The target is the EcoKI restriction-modification system protein HsdS.

Target sequence: MQNNALSRAELSSADGKVMNVHYGDILIKYGEVIDVKKDELTYLLDESLVKKYQTSLLQNGDIIIADAAEDETVGKCSEMAGLTDEIVLSGLHTIPCRPKENFAEGYLGYYMNSGSYHDQLLPLIQGTKISSISKSAIQNTYIMYPKAESEQEQIGAYFKQLDRLITLHQRKLSKII

Starting binder sequence: EEFDEENEDELFELIKKILSFDNEVFLEALAKRIVKLGKPEIFDFALELAKRNGRSEQFEKFLERIRSQ

A model of the two together, with the target as the first chain:
């Protein structure tokens, strides 16, 4: 899958037709699963660029990995979810991955951000000021998963609900202050 | 929707369900969220339950790693 090289200056936070997943947002803003209907994505200023990337549009279940960071958070990723008719591109310093097998929604997002997965990437990190990870390094990693899809579904649902409750708690604390 | 007593009970149940999995991967994900949540009673409950499941050392390792970041 192909990413684009658009900087923040070439993106808009205002609504548009083509959404973009920027690596900086993966590192700081998004959780393990991006729900395109609930999370705030950026939009392309120049929507004509879709022609260049139309074979690389993101789908539900795609994993978007930040391949560059200033620290060990390089390799943090997000799973795409909630897509129906939205057009979404993988942005600057991202590696979009499409699993060959079907996984329950959320499972890969939570697993691939765990130490069990990320520790596979640590020895493969390159650079001294800017850490980076290559596509070939990611291709050589192992994906661990329970055989039962129902167990995957339970894991995804439990963490989704837990994150909802944490968000509600954080919102309550900010109102007190 | 506001955080209330029902939401707190729901938190306890979710922690119990997540800890019932025999899977180190999701123990780390749980620890990250408990630190972020910052509620001592939830923290103490999770530690006690992890101890009863024989995972207190693993859980404590993840908590220390997360707090040092």
């Amino acid at each position: 899958m192909q990413n684009n090289a658009l900087s923040r200056a070439e993106l808009s936070s205002a609504d548009g037709k083509v959404m973009n997943v920027h690596y900086g947002d993966i590192l700081i803003k998004y959780g393990e699963v991006i729900d395109v209907k609930k999370d705030e994505l950026t939009y392309l200023l120049d929507e004509s660029l879709v022609k260049k990337y139309q074979t690389s549009l993101l789908q539900n279940g795609d994993i978007i990995i930040a391949d560059a960071a200033e620290d060990e958070t390089v390799g943090k990723c997000s799973e795409m979810a909630g897509l129906t008719d939205e057009i979404v591109l993988s942005g600057l310093h991202t590696i979009p991955c499409r699993p060959k097998e079907n996984f329950a929604e959320g499972y890969l997002g939570y697993y691939m951000n765990s130490g069990s997965y990320h520790d596979q990437l640590l020895p493969l990190i390159q650079g001294t000021k800017i850490s980076s990870i290559s596509k070939s390094a990611i291709q050589n990693t192992y994906i661990m998963y329970p055989k039962a899809e129902s167990e995957q579904e339970q894991i995804g649902a439990y963490f989704k609900q837990l994150d909802r409750l944490i968000t509600l708690h954080q919102r309550k604390l900010s109102k007190i202050i | 929707e506001e955080f209330d007593e029902e939401n707190e009970d729901e938190l306890f149940e979710l922690i119990k369900k997540i800890l019932s999995f025999d899977n180190e991967v999701f123990l780390e994900a749980l620890a990250k969220r408990i630190v972020k949540l910052g509620k001592p009673e939830i923290f103490d409950f999770a530690l006690e339950l992890a101890k009863r499941n024989g995972r207190s050392e693993q859980f404590e390792k993840f908590l220390e790693r997360i707090r040092s970041q």

All structures and effects on binding described here are computed predictions, not laboratory measurements.

## Variant 1: L11I and A29I

The binder mutations L11I and A29I improve the modelled interface, and this variant becomes the parent for further mutations. In helix 1, I11 keeps leucine's contact with target L165 and adds L162. In helix 2, A29 touches only target F159, whereas I29 also reaches Y110 and S114. Fuller hydrophobic packing probably outweighs the loss of binder E2's salt bridge to target K175, though neither mutation can be credited alone.

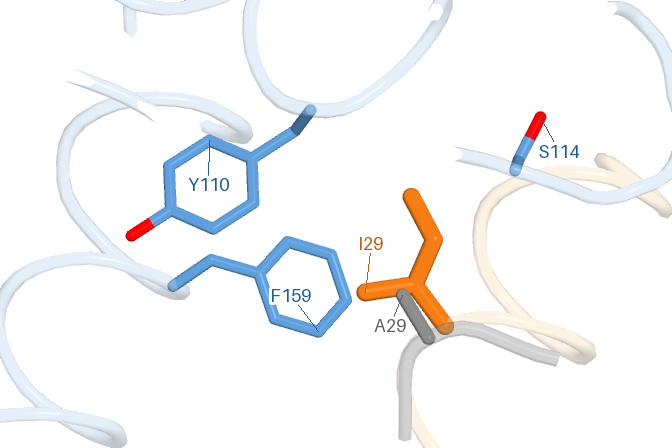
A29I is shown with the old side chain in gray, the new one in orange, and target Y110, S114 and F159 in blue. Only one of the repeated predictions is pictured each time, with dashes for its possible hydrogen bonds; the text counts only contacts that most of the models share.

## Variant 2: K17F and R33Y

Together, K17F and R33Y are expected to hurt greatly, so the parent stays. Binder K17 lies against target Y158, while R33 forms salt bridges with target E32 and D163 and touches L162 and I166. The mutant cannot be placed reliably on the target, leaving no new contacts to explain the result.

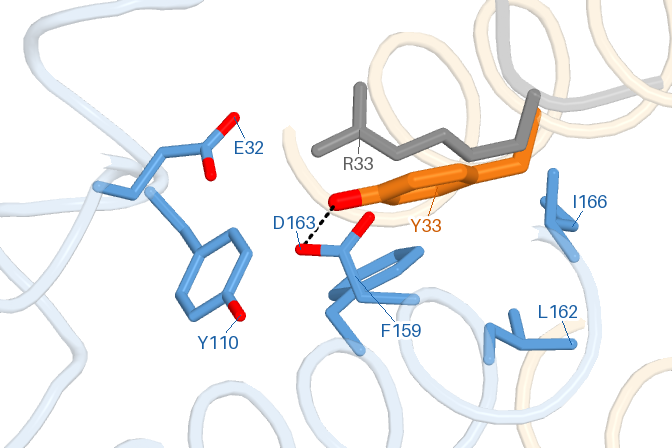
R33Y is shown among target E32, Y110, F159, L162, D163 and I166.

## Variant 3: F3L and K17E

With F3L and K17E, the modelled interface deteriorates, and both are dropped. F3, in the binder's N-terminal loop, rests on target L168, H169 and K172, and its backbone hydrogen-bonds to K172. L3 only grazes K172. E17 stays against target Y158 and adds a hydrogen bond to it, so the missing aromatic ring at position 3 is the likelier cause.

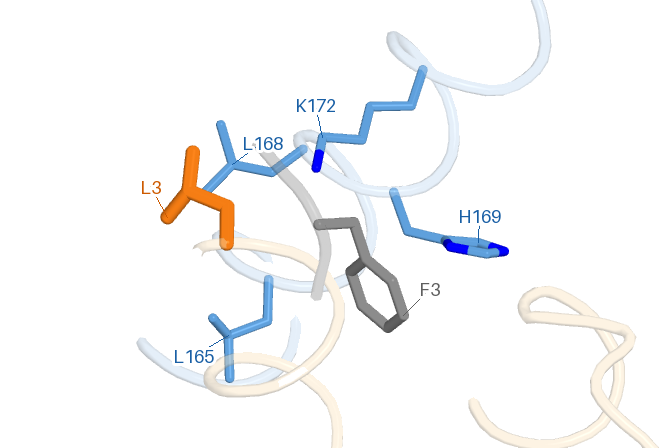
F3L is shown beside target L165, L168, H169 and K172.

## Variant 4: V25T and R65E

V25T and R65E leave the modelled interface about the same, and the parent is retained. In helix 2, V25 brushes target Y111, S114 and S116, while the similarly sized threonine offers a hydroxyl and hydrogen-bonds to S116. In helix 4, R65E removes a marginal contact with target D119. The two effects may be small, or they may cancel.

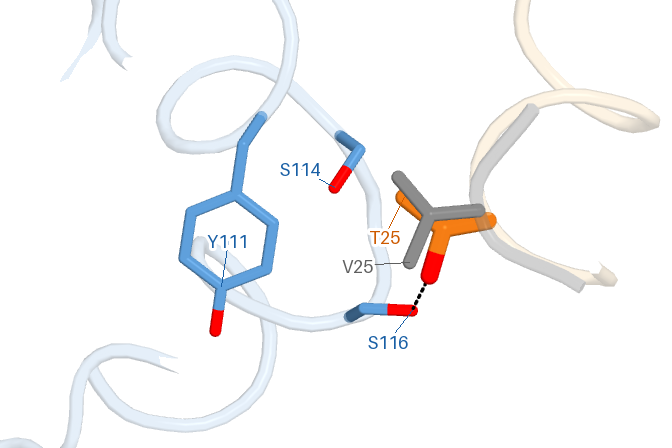
V25T is shown with target Y111, S114 and S116.

## Variant 5: K17F and F21H

Pairing K17F with F21H makes the modelled interface deteriorate sharply, and neither is kept. In helix 1, F21 covers target E151, Q154, I155 and Y158. The smaller, more polar histidine touches E151 and hydrogen-bonds to Q154, but leaves I155 and Y158. That lost hydrophobic packing is a plausible cause. F17 still lies on target Y158, yet it appears in variant 2 as well and may share the blame.

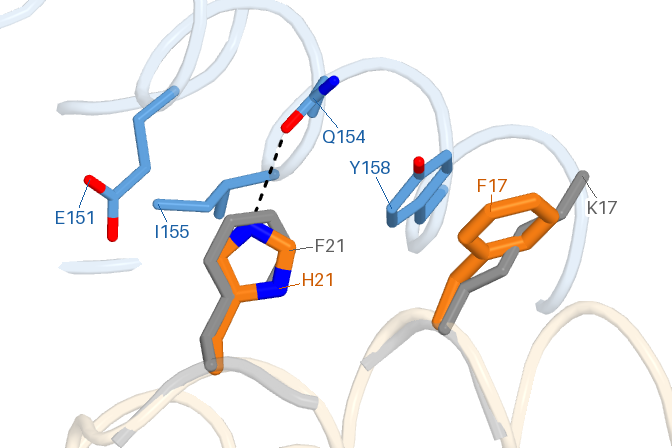
F21H and K17F are shown against target E151, Q154, I155 and Y158.

## Variant 6: F3Y, R33H and D44S

The combination of F3Y, R33H and D44S is expected to help and becomes the parent. In helix 2, H33 gives up arginine's salt bridges but hydrogen-bonds to target D163, and it adds Y110 and F159 to the packing on L162 and I166. A compact ring with polar nitrogens may suit this hydrophobic patch with an acidic edge.

Binder Y3 remains aromatic and holds target H169 and K172, though not L168. Position 44, in helix 3, makes no lasting target contact before or after. The contacts point toward R33H, but its effect is not isolated.

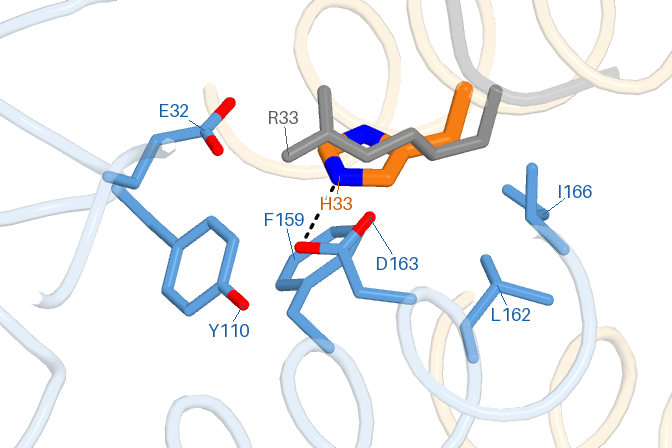
R33H is shown among target E32, Y110, F159, L162, D163 and I166.

## Variant 7: K32S and L37A

K32S and L37A are expected to hurt substantially, and the parent stands. Both shorten side chains in helix 2. Serine loses the salt bridge from binder K32 to target E32, and A37 keeps target I166 but no longer reaches H169. Other contacts also vanish, including binder H33 with target I166 and binder E10 with target R164, which suggests a loosening beyond the mutated sites.

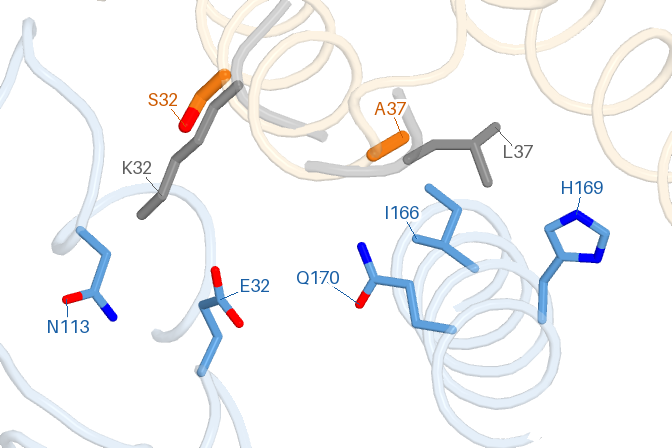
L37A and K32S are shown with target E32, N113, I166, H169 and Q170.

## Variant 8: E2D and E28D

With E2D and E28D, the modelled interface deteriorates markedly, so both are discarded. Binder position 2 has no stable partner in either form. E28, in helix 2, lies on target S114 and G115 and hydrogen-bonds to the backbone of G115 and S116. Aspartate has the same charge but is one methylene shorter, and it keeps only the S114 packing and the G115 bond. Reach may therefore matter, although contacts also shift around binder E10, I18, F21 and F26.

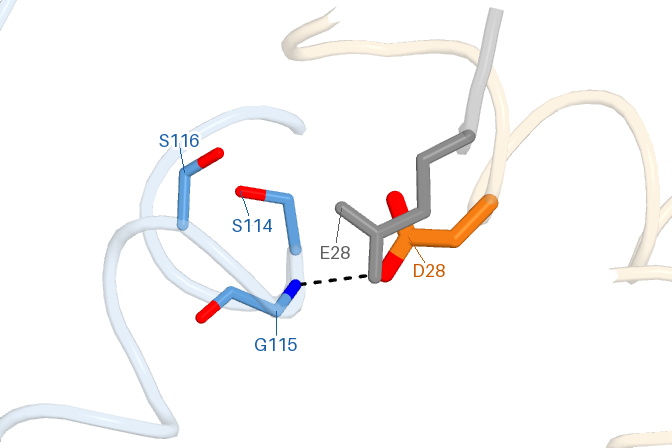
E28D is shown next to target S114, G115 and S116.

## Variant 9: F26Y

F26Y alone improves the modelled interface and is carried forward. In helix 2, F26 touches target Y107, P146 and I155. Tyrosine keeps I155 and trades the others for E151, which it both contacts and hydrogen-bonds. The benefit belongs to this mutation, probably because its hydroxyl finds an acidic partner while its ring stays on a hydrophobic one. Nearby, binder F21 gains target Q154 and loses Y158.

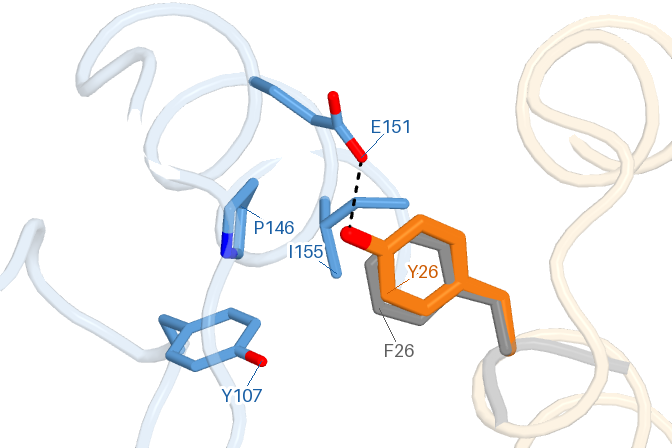
F26Y is shown with target Y107, P146, E151 and I155.

## Variant 10: V25T and L37I

V25T with L37I is expected to make little difference, and neither is adopted. Binder T25 again hydrogen-bonds to target S116, giving up valine's contact with Y111. I37 keeps target I166 and loses H169, just as alanine does. Losing H169 is thus unlikely to explain variant 7 by itself, and side-chain bulk at 37 or the K32S mutation may matter more.

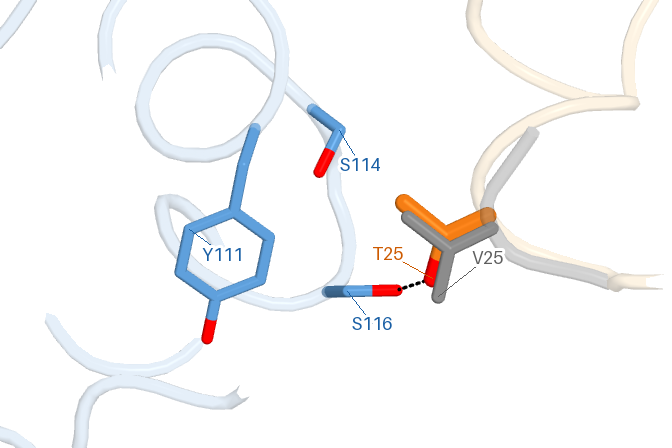
V25T is shown beside target Y111, S114 and S116.

## Variant 11: N7T and V25T

After N7T and V25T, the modelled interface is essentially unchanged, so the parent remains. In helix 1, T7 rests on target L165 as asparagine does. T25 makes its hydrogen bond to target S116, but binder E28 loses its bond to that residue's backbone and its packing on G115. One polar contact seems to replace another.

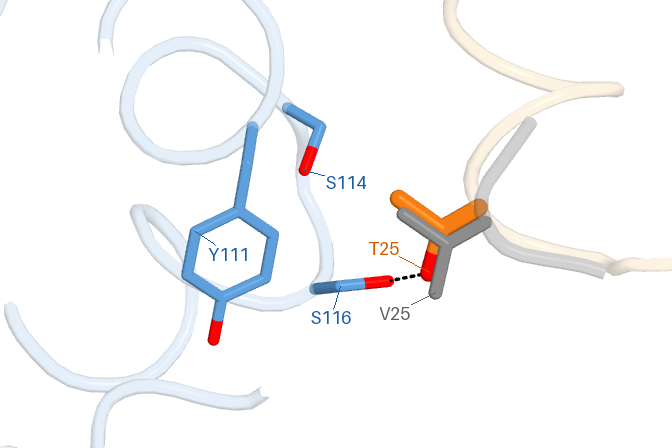
V25T is shown near target Y111, S114 and S116.

## Variant 12: E10Y and I29L

E10Y and I29L together are expected neither to help nor to hurt, and they are not kept. Binder L29 meets the same target residues as isoleucine: Y110, S114 and F159. This patch appears to accept either branching pattern. In helix 1, Y10 loses the salt bridge to target R164, keeps L165 and the hydrogen bond to Q161, and adds packing on Q161, which may compensate.

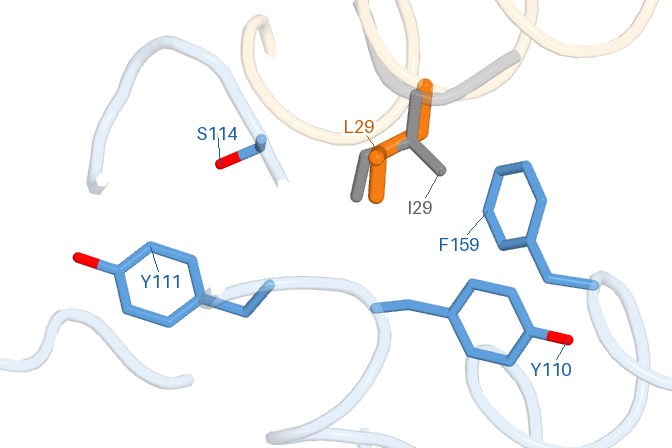
I29L is shown against target Y110, Y111, S114 and F159.

## Variant 13: V25T

On its own, V25T leaves the modelled interface about level with the parent, which stays. Threonine gains the hydrogen bond to target S116 and loses Y111, while binder E28 again loses its G115 packing and its bond to the S116 backbone. The likely lesson is that a new hydrogen bond adds little when it costs a neighbor its contacts.

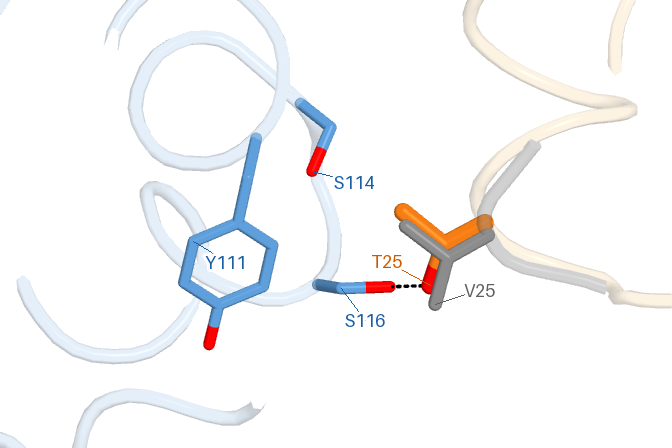
V25T is shown alongside target Y111, S114 and S116.

## Variant 14: E2G, I15V and S20G

E2G, I15V and S20G have no appreciable effect on the modelled interface and are left behind. Binder position 2 is in the N-terminal loop, and 15 and 20 are in helix 1. None engages the target consistently before or after, which probably explains why smaller residues are tolerated.

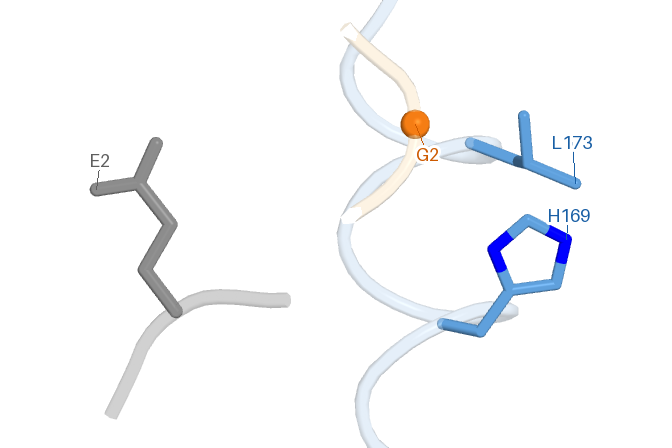
E2G is shown with target H169 and L173, with the old binder superimposed on the new pose.

## Variant 15: E1F and L14R

Introducing E1F and L14R is expected to hurt severely, so the parent is kept. At the binder's N-terminus, E1 forms a salt bridge with target R164 and touches L168, whereas F1 finds no lasting partner. In helix 1, L14 sits on target Y158, Q161 and L162. Arginine hydrogen-bonds to Q161 but loses L162, and binder E10 loses its own bond to Q161. Both the broken salt bridge and a charge placed on a largely hydrophobic surface could contribute.

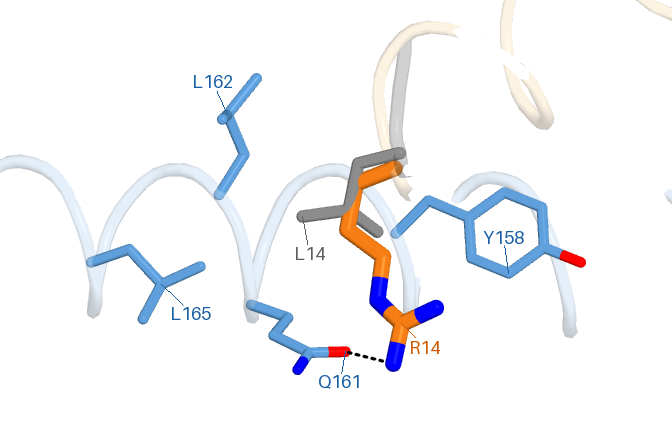
L14R is shown against target Y158, Q161, L162 and L165.

## Variant 16: Y3V and E28K

With Y3V and E28K, the modelled interface deteriorates strongly, and neither is retained. In this parent, Y3 spans target L168, H169 and K172, but valine reaches only L168. Binder K28 touches target S116 and makes none of glutamate's hydrogen bonds to G115 and S116, presumably because its ammonium group cannot accept them. Either loss could be responsible, in line with variants 3 and 8.

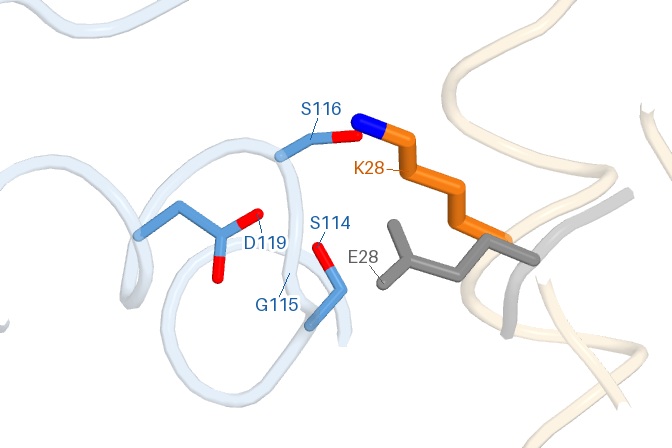
E28K is shown with target S114, G115, S116 and D119.

## The resulting binder

The best design is variant 9, which carries F3Y, L11I, F26Y, A29I, R33H and D44S. Its modelled interface is greatly improved over the start and is predicted with confidence.

Final binder sequence: EEYDEENEDEIFELIKKILSFDNEVYLEILAKHIVKLGKPEIFSFALELAKRNGRSEQFEKFLERIRSQ

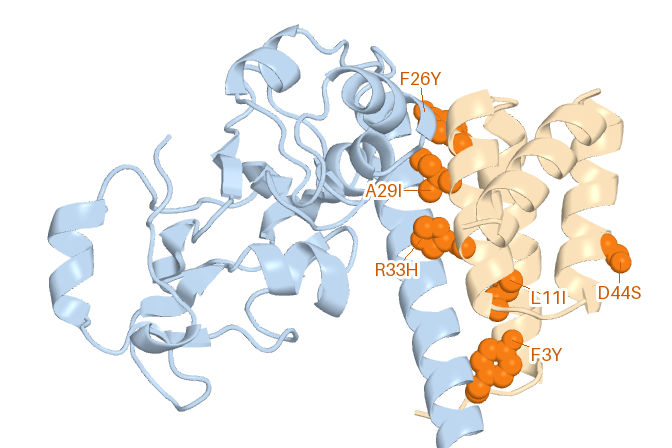
The whole final complex is shown with the target in pale blue, the binder in pale orange, and side chains that differ from the start as orange spheres.

## What this target wants

The predictions favor a hydrophobic face on binder helices 1 and 2 that covers target Y110, I155, Y158, F159, L162, L165 and I166. Binder I11, L14, I18, F21, L30 and L37 supply it, along with isoleucine or leucine at 29.

Around that face, they favor polar groups that reach a partner: tyrosine at 26 for target E151, histidine at 33 for target D163, and glutamate at 28 for the backbone of target G115 and S116. An aromatic residue at binder position 3 covers target H169 and K172. Among the gains, only F26Y is isolated, so the other preferences are inferred from contacts and combined mutations.

The predictions argue against smaller side chains at binder positions 3, 32 and 37, aspartate or lysine at 28, arginine at 14 and histidine at 21. Phenylalanine at 1 or 17 and tyrosine at 33 are also suspect. Positions 2, 7, 10, 15, 20 and 25 appear more tolerant, and an added hydrogen bond at 25 brings no predicted gain.